# Contacts between a minibinder and a phage helix-turn-helix protein

A tryptophan near the target's C-terminus marked one edge of the binding site, beside a long helix of aliphatic and charged residues. The target was a helix-turn-helix DNA binding domain protein from unclassified Caudoviricetes, possibly a single domain of it, and the binder was a 94-residue helical miniprotein. Nothing was tested at the bench, so all structures and changes in binding described here are computed predictions.

Target sequence: MTDYQEQARREREASRARRRHFQQMDERMRLDGERATRLLLDEFFPAGAPEGLLERICTSRNRLVKEIVSLEKVVREMHDGINRIKNEADQRWVDGFNECAQQVRAHAEELGVSEPVVNSLLRNQVRMQEAEQAEKNQAATQQVEWSRT

Starting binder: SDFLVFITKEELKKIINSDEETIKSVIDELEKNFEKNYEAFKKIFEELKKKIKDSDDDDDDDDEEIEELKRLAKLHKANLLQGLDVIIILKAKL

Modelled complex:
């Protein structure tokens, strides 16, 4: 199993999960909107709202909600796509660093350079990369929270 | 913003009990405001797309601007949904 094949499978799974999430949000907004409209109509038409008024409001409201969700989905997918590209670039940097570090270790061994010295130099680069990855994970989490509201 | 119109329940009750010409005048004004609010709402999403596309990863000012645009989008969304309900209710009174 190549890293590319695994990445492609994970991306397809993530794409399906995102679609399910937006479908659930759309449904919740419709149900919450209907309840709010019923309460409003009860207040302004205490003897009973005109027949069909609730359905007419809900139909028009649901159409507007669909347009709003579509706009939110485009922005969310664009942001997630950019984050995926950044993560892939970082992974390629990690893979390149690890290959370089392996070559450095092999060369240091040939020259008799102590392993603690080699480890100290390489450890600093790993810490810098881990800090960058944590920032990207935090940004992705913030985008998910915005979409759930 | 001039495009954000929130009507209290007391105001709506007063308008619903007004004569037909007053109700029609309020409907016309609300529909104009709804159109302006909807266009402003769409512009917010165009600005969001631009900021997200052009954002540097480590620029805190860009992140703050994106969050402010999201906050404004939520405010406009609430106003659009309320405005739609009120317009339809007032038309039902006629």
């Amino acid at each position: 199993m190549t890293d590319y094949q695994e990445q492609a499978r994970r991306e397809r799974e993530a794409s399906r999960a995102r679609r399910r999430h937006f479908q659930q949000m759309d449904e919740r907004m419709r149900l919450d909107g209907e309840r709010a409209t019923r309460l409003l109509l009860d207040e302004f038409f205490p003897a009973g709202a005109p027949e069909g008024l609730l359905e007419r409001i809900c139909t028009s409201r649901n159409r507007l909600v669909k347009e709003i969700v579509s706009l939110e989905k485009v922005v969310r997918e664009m942001h997630d796509g950019i984050n995926r590209i950044k993560n892939e670039a970082d992974q390629r940097w990690v893979d390149g660093f690890n290959e370089c570090a392996q070559q450095v270790r092999a060369h240091a061994e040939e020259l008799g350079v102590s392993e603690p010295v080699v480890n100290s130099l390489l450890r600093n680069q790993v810490r810098m990369q881990e800090a960058e990855q944590a920032e990207k994970n935090q940004a992705a989490t913030q985008q998910v929270e915005w979409s759930r509201t | 913003s001039d495009f954000l119109v929130f009507i209290t329940k007391e105001e709506l009750k007063k308008i619903i009990n007004s004569d037909e010409e007053t109700i029609k005048s309020v409907i016309d004004e609300l529909e104009k405001n709804f159109e302006k609010n909807y266009e402003a709402f769409k512009k917010i999403f165009e600005e969001l797309k631009k900021k997200i596309k052009d954002s540097d990863d480590d620029d805190d000012d860009d992140d703050e601007e994106i969050e402010e645009l999201k906050r404004l989008a939520k405010l406009h969304k609430a106003n659009l949904l309320q405005g739609l309900d009120v317009i339809i209710i007032l038309k039902a009174k006629l």

Every swap refers to the binder. Each variant was built on, and compared with, the current lead, which was initially the starting design.

## The target's central helix and its surroundings

The pair p.Phe41Leu and p.Lys70Ser left predicted affinity about level and was not kept. Binder Phe41 had rested against target Ile68 and Leu71, whereas the smaller leucine reached only Ile68. Ser70 gave up the lysine's contact with target Trp146, while binder Lys49 newly touched target Val75. The lost contacts may have been minor, or offset by that gain.

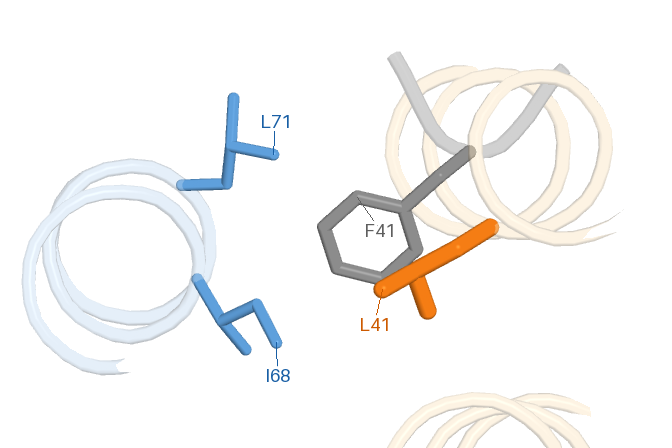
The p.Phe41Leu swap beside target Ile68 and Leu71, with the old side chain in gray, the new one in orange and target residues in blue. These views use one predicted model apiece and draw its polar contacts as dashes; some don't hold up in repeat predictions, and the text doesn't count them.

With p.Tyr38Met, the binder was predicted to bind more tightly, and this variant became the current lead. The tyrosine, in the second helix, had lain against target Leu64 and hydrogen-bonded to Glu67. Methionine lost that bond but nestled against both residues, and binder Lys42 formed a salt bridge with Glu67. A flexible side chain plausibly preserved the hydrophobic cover while letting the lysine reach the carboxylate.

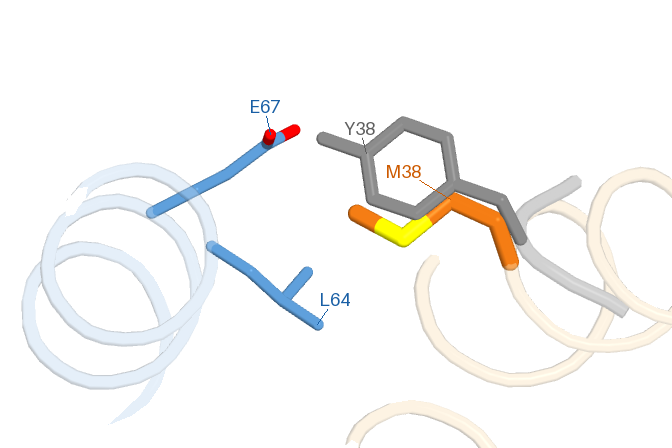
The p.Tyr38Met swap with target Leu64 and Glu67.

Combining p.Leu48Ile with p.Asp85Glu made no clear difference to the prediction, so the lead stood. Binder Ile48 touched target Val75, as leucine had. The longer Glu85 traded aspartate's salt bridge with target Arg61 for a hydrogen bond to Thr37 and contact with Thr37, Leu40 and Ile57. Elsewhere, binder Phe45 met target Trp146 and Lys49 met Val75, but binder Asp58 approached the like-charged target Glu135. Gains and losses may have cancelled.

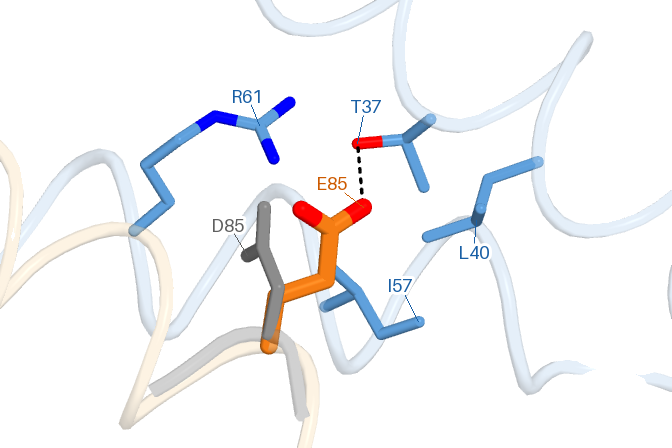
The p.Asp85Glu swap with target Thr37, Leu40, Ile57 and Arg61.

## The binder's loop and flanking helices

Predicted affinity was essentially unchanged by p.Asp54Asn, which was set aside. Neither side chain made lasting contact with the target from this spot in the second helix, which probably explains why removing the charge mattered little.

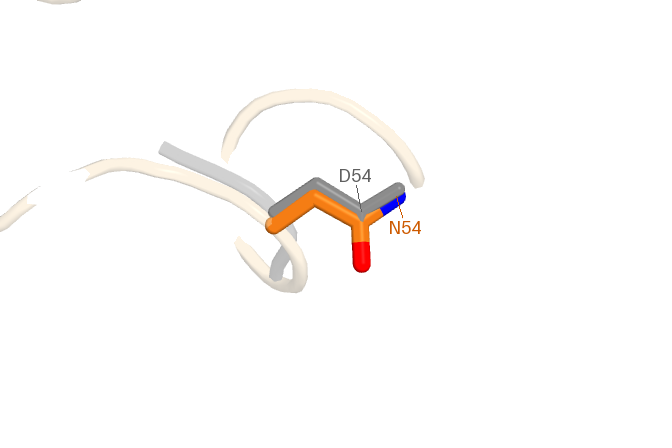
The p.Asp54Asn swap, with no target residue near enough to draw.

The variant carrying p.Asp57Trp and p.Lys70Val came out behind in the prediction and was dropped. Asp57, in the binder's loop, had formed salt bridges with target Lys86 and Lys136. Tryptophan instead leaned on Lys86 and Ala89 with no charge to offer. Binder Lys70 only grazed target His79 in the current lead, and valine made no stable contact. Either swap could have caused the decline.

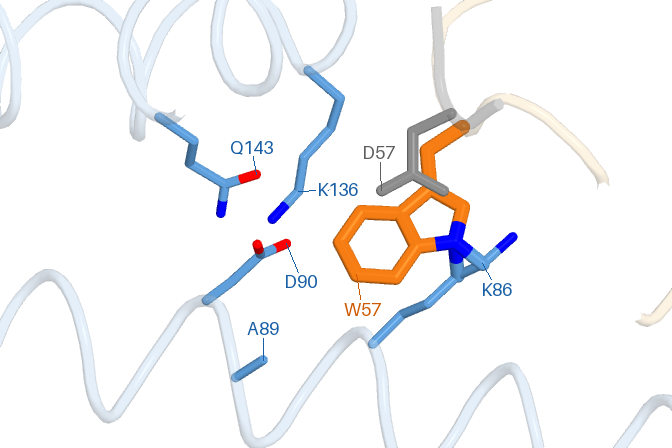
The p.Asp57Trp swap with target Lys86, Ala89, Asp90, Lys136 and Gln143.

Predicted affinity fell sharply with p.Lys42Glu and p.Lys77Asn, and both were discarded. The complex could no longer be modelled reliably, leaving only the old contacts to interpret. Binder Lys42 had paired with target Glu67, while Lys77 had paired with Glu72 and lain along Ile68. Removing both positive charges, and placing an acid opposite Glu67, probably spoiled the match to this acidic stretch, although the two effects could not be separated.

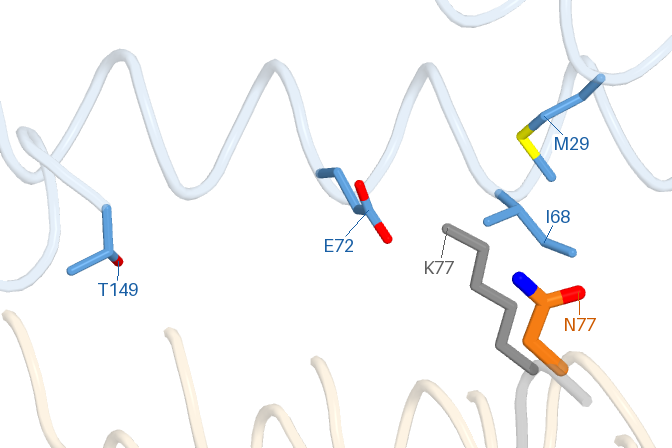
The p.Lys77Asn swap with target Met29, Ile68, Glu72 and Thr149.

A binder with p.Phe3Gly and p.Lys70Leu was predicted to bind more weakly and did not replace the lead. Position 3 had no persistent target contact before or after, and position 70 lost only its faint touch on target His79. The contacts did not explain this result.

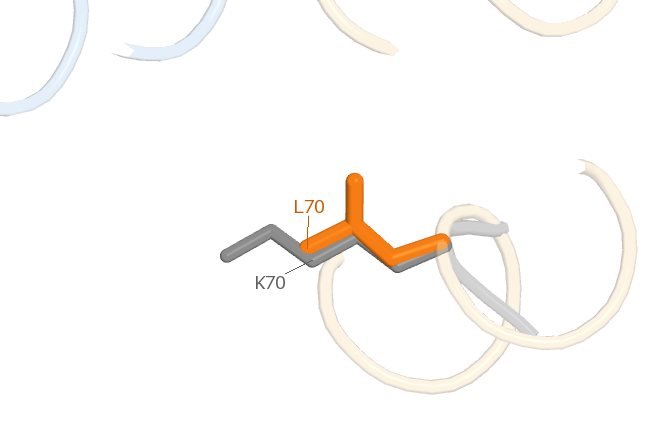
The p.Lys70Leu swap, with the old binder overlaid on the new pose and no target residue near enough to draw.

Together, p.Lys9Gly and p.Asp57Phe lowered predicted affinity, and neither was retained. Lys9, in the binder's first helix, had formed a salt bridge with target Glu43. Glycine, which also tends to destabilize helices, merely brushed target Phe44. Binder Phe57 lay against target Ile85 and Lys86 but could not reproduce aspartate's charge pairs. Salt bridges thus disappeared in two separate regions, and either loss might have contributed.

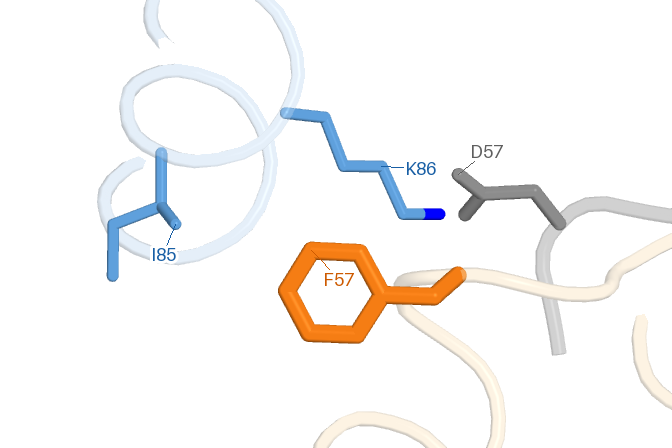
The p.Asp57Phe swap with target Ile85 and Lys86, the old binder overlaid on the new pose.

The prediction hardly moved with p.Ile16Ala and p.Asp57Ser, leaving the lead in place. Binder Ala16 still touched target Phe44, as isoleucine had, and binder Phe45 gained contact with target Trp146. Ser57 only skimmed target Lys86, Glu135 and Lys136. The aspartate's salt bridges therefore seemed dispensable here, suggesting that the earlier declines owed something to aromatic bulk at position 57 or to the accompanying swaps.

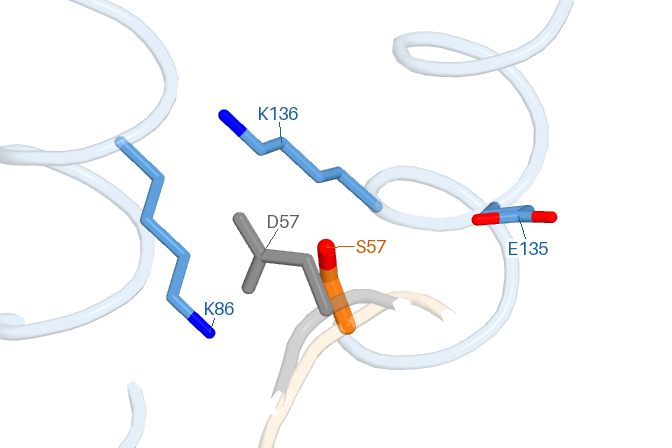
The p.Asp57Ser swap with target Lys86, Glu135 and Lys136.

## The binder's third helix and the surface around target Leu64

The swaps p.Phe34Met and p.Leu80Val put the binder far behind in the prediction and were rejected. No dependable binding geometry emerged. In the lead, binder Phe34 had sat against target Leu64, and Leu80 had lightly touched the same residue. Reshaping both may have disturbed that patch or the packing between the binder's own helices.

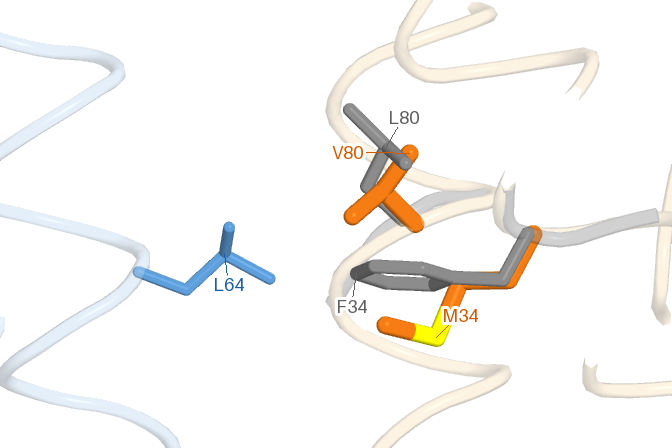
The p.Leu80Val and p.Phe34Met swaps with target Leu64.

On its own, p.Leu80Phe caused a large fall in predicted affinity and was likewise abandoned. Again the binder could not be placed with confidence. Leucine's marginal contact with target Leu64 hardly accounted for this. Since the variants with larger and smaller residues here both fared badly, position 80 may have required leucine's particular shape, though only phenylalanine was tried alone.

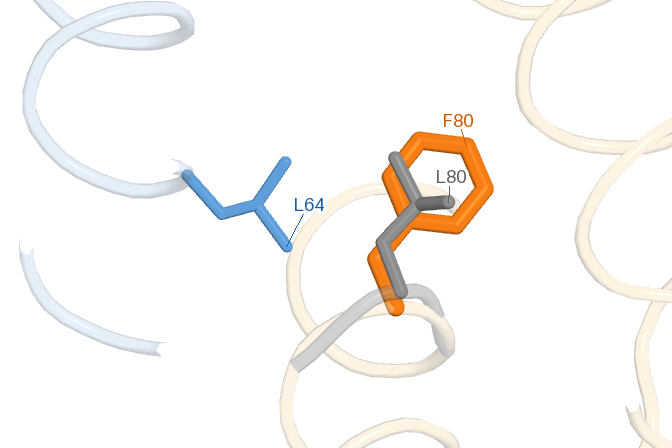
The p.Leu80Phe swap with target Leu64.

Weaker binding was predicted for p.Leu81Lys, so leucine stayed. It had fitted against target Arg61 and Leu64, whereas lysine made only glancing contact with Met29, Leu64 and Val65. Binder Lys53 also lost contact with target Met78. A positive charge was probably ill suited to a hydrophobic patch bordered by arginine.

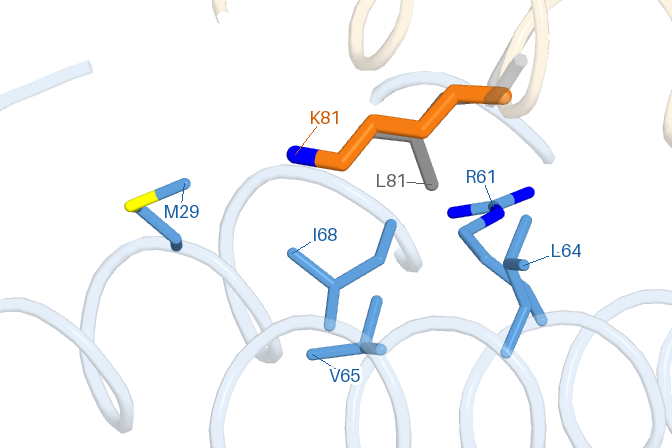
The p.Leu81Lys swap with target Met29, Arg61, Leu64, Val65 and Ile68.

Predicted affinity rose with p.Leu84Asn and p.Ile88Phe, and both entered the current lead. Binder Leu84 had touched target Ser60, Arg61 and Leu64. Asparagine let go of Leu64, stayed against the others and hydrogen-bonded to Ser60. At binder position 88, isoleucine had reached only target Ile57, while phenylalanine spread across Leu53, Arg56, Ile57 and Ser60. Binder Asp85 also gained a hydrogen bond to target Thr37. Better polar pairing and broader packing could each have helped.

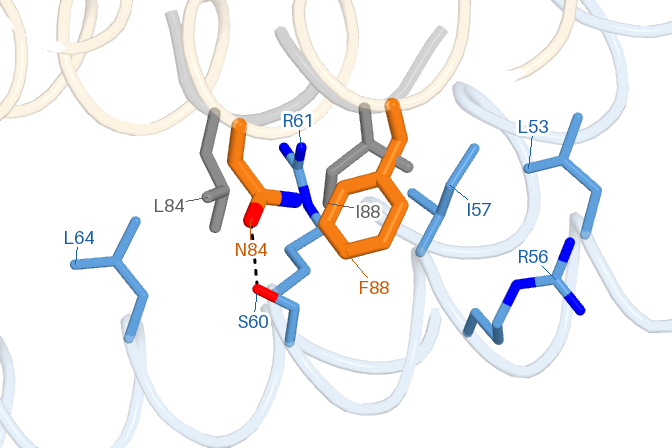
The p.Leu84Asn and p.Ile88Phe swaps with target Leu53, Arg56, Ile57, Ser60, Arg61 and Leu64.

Next, p.Asn84Ser came out behind in the prediction, and asparagine was kept. Serine lost the hydrogen bond to target Ser60 and scarcely reached Ser60 or Leu64. Binder Met38, Asp85 and Phe88 also lost their respective contacts with target Leu64, Thr37 and Leu53. Polarity alone seemed insufficient, and asparagine's extra reach may have helped seat the surrounding interface.

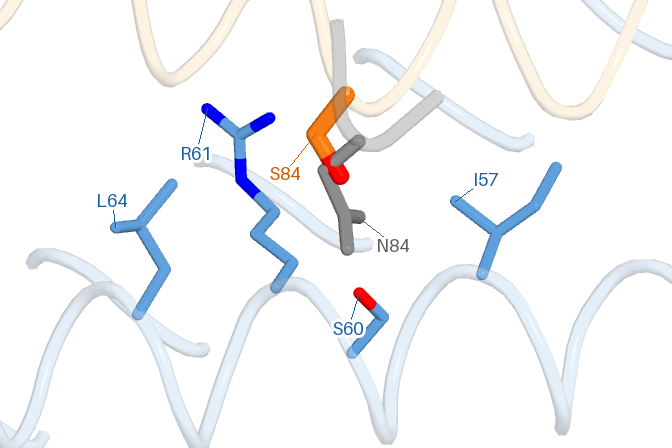
The p.Asn84Ser swap with target Ile57, Ser60, Arg61 and Leu64.

Pairing p.Asp54Asn with p.Leu72Glu had no appreciable predicted effect, and neither was adopted. Both binder positions lacked sustained target contact before and after, consistent with their tolerance of altered charge.

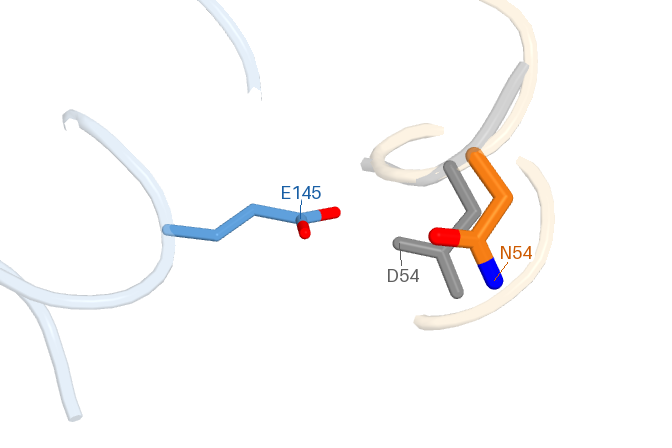
The p.Asp54Asn swap with target Glu145, the old binder overlaid on the new pose.

The variant with p.Lys49Ile and p.Leu81Phe was predicted to bind more tightly and became the current lead. Binder Ile49 kept lysine's contact with target Met78 and added Val75, which binder Leu48 relinquished. Phe81 retained contact with target Arg61 and Leu64 and extended to Val65 and Ile68, although leucine's backbone hydrogen bond to Arg61 was no longer seen. Both swaps plausibly covered hydrophobic surface more fully, and neither could be credited alone.

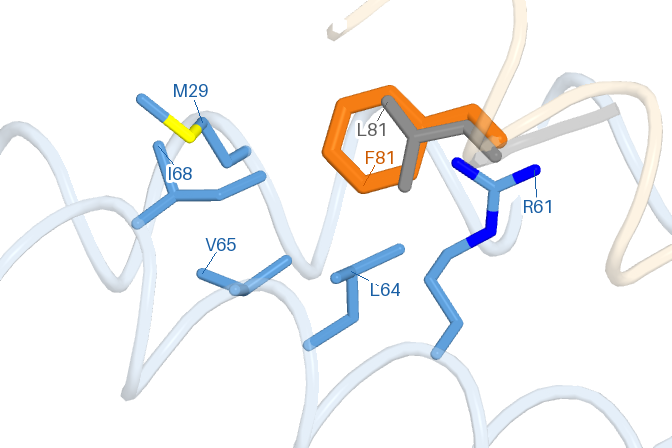
The p.Leu81Phe swap with target Met29, Arg61, Leu64, Val65 and Ile68.

## The complete interface

The best design carried p.Tyr38Met, p.Lys49Ile, p.Leu81Phe, p.Leu84Asn and p.Ile88Phe. It came out far ahead of the starting binder in the prediction, with a confidently modelled interface.

Final binder: SDFLVFITKEELKKIINSDEETIKSVIDELEKNFEKNMEAFKKIFEELIKKIKDSDDDDDDDDEEIEELKRLAKLHKANLFQGNDVIFILKAKL

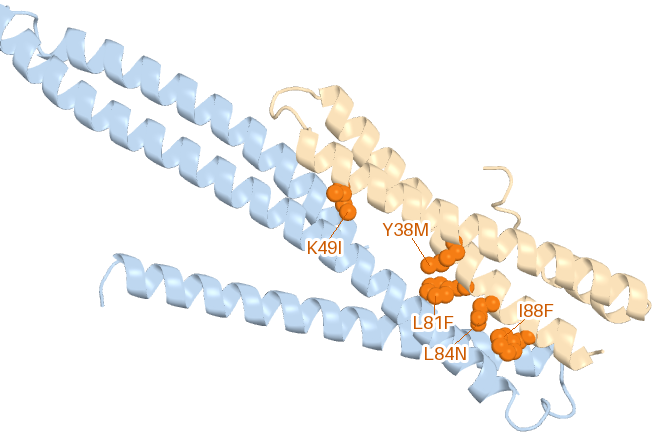
The final complex, with the target in pale blue, the binder in pale orange and side chains differing from the start as orange spheres.

The predictions favored hydrophobic cover along the target's helix from Leu53 to Met78. On the binder, that meant flexible Met38, aromatic Phe81 and Phe88, and aliphatic Ile49, the last three supported only by paired swaps. Binder Phe34, Phe41, Phe45 and Leu80 completed this face, while the first helix covered target Phe44.

Among polar residues, the predictions favored an amide at binder position 84, long enough to reach target Ser60, and keeping Lys42 and Lys77 opposite target Glu67 and Glu72. They argued against lysine at binder position 81, serine at 84, phenylalanine at 80, and replacing those two lysines together. Less certainly, they disfavored glycine at 9 and aromatics at 57, whereas positions 54 and 72 appeared tolerant.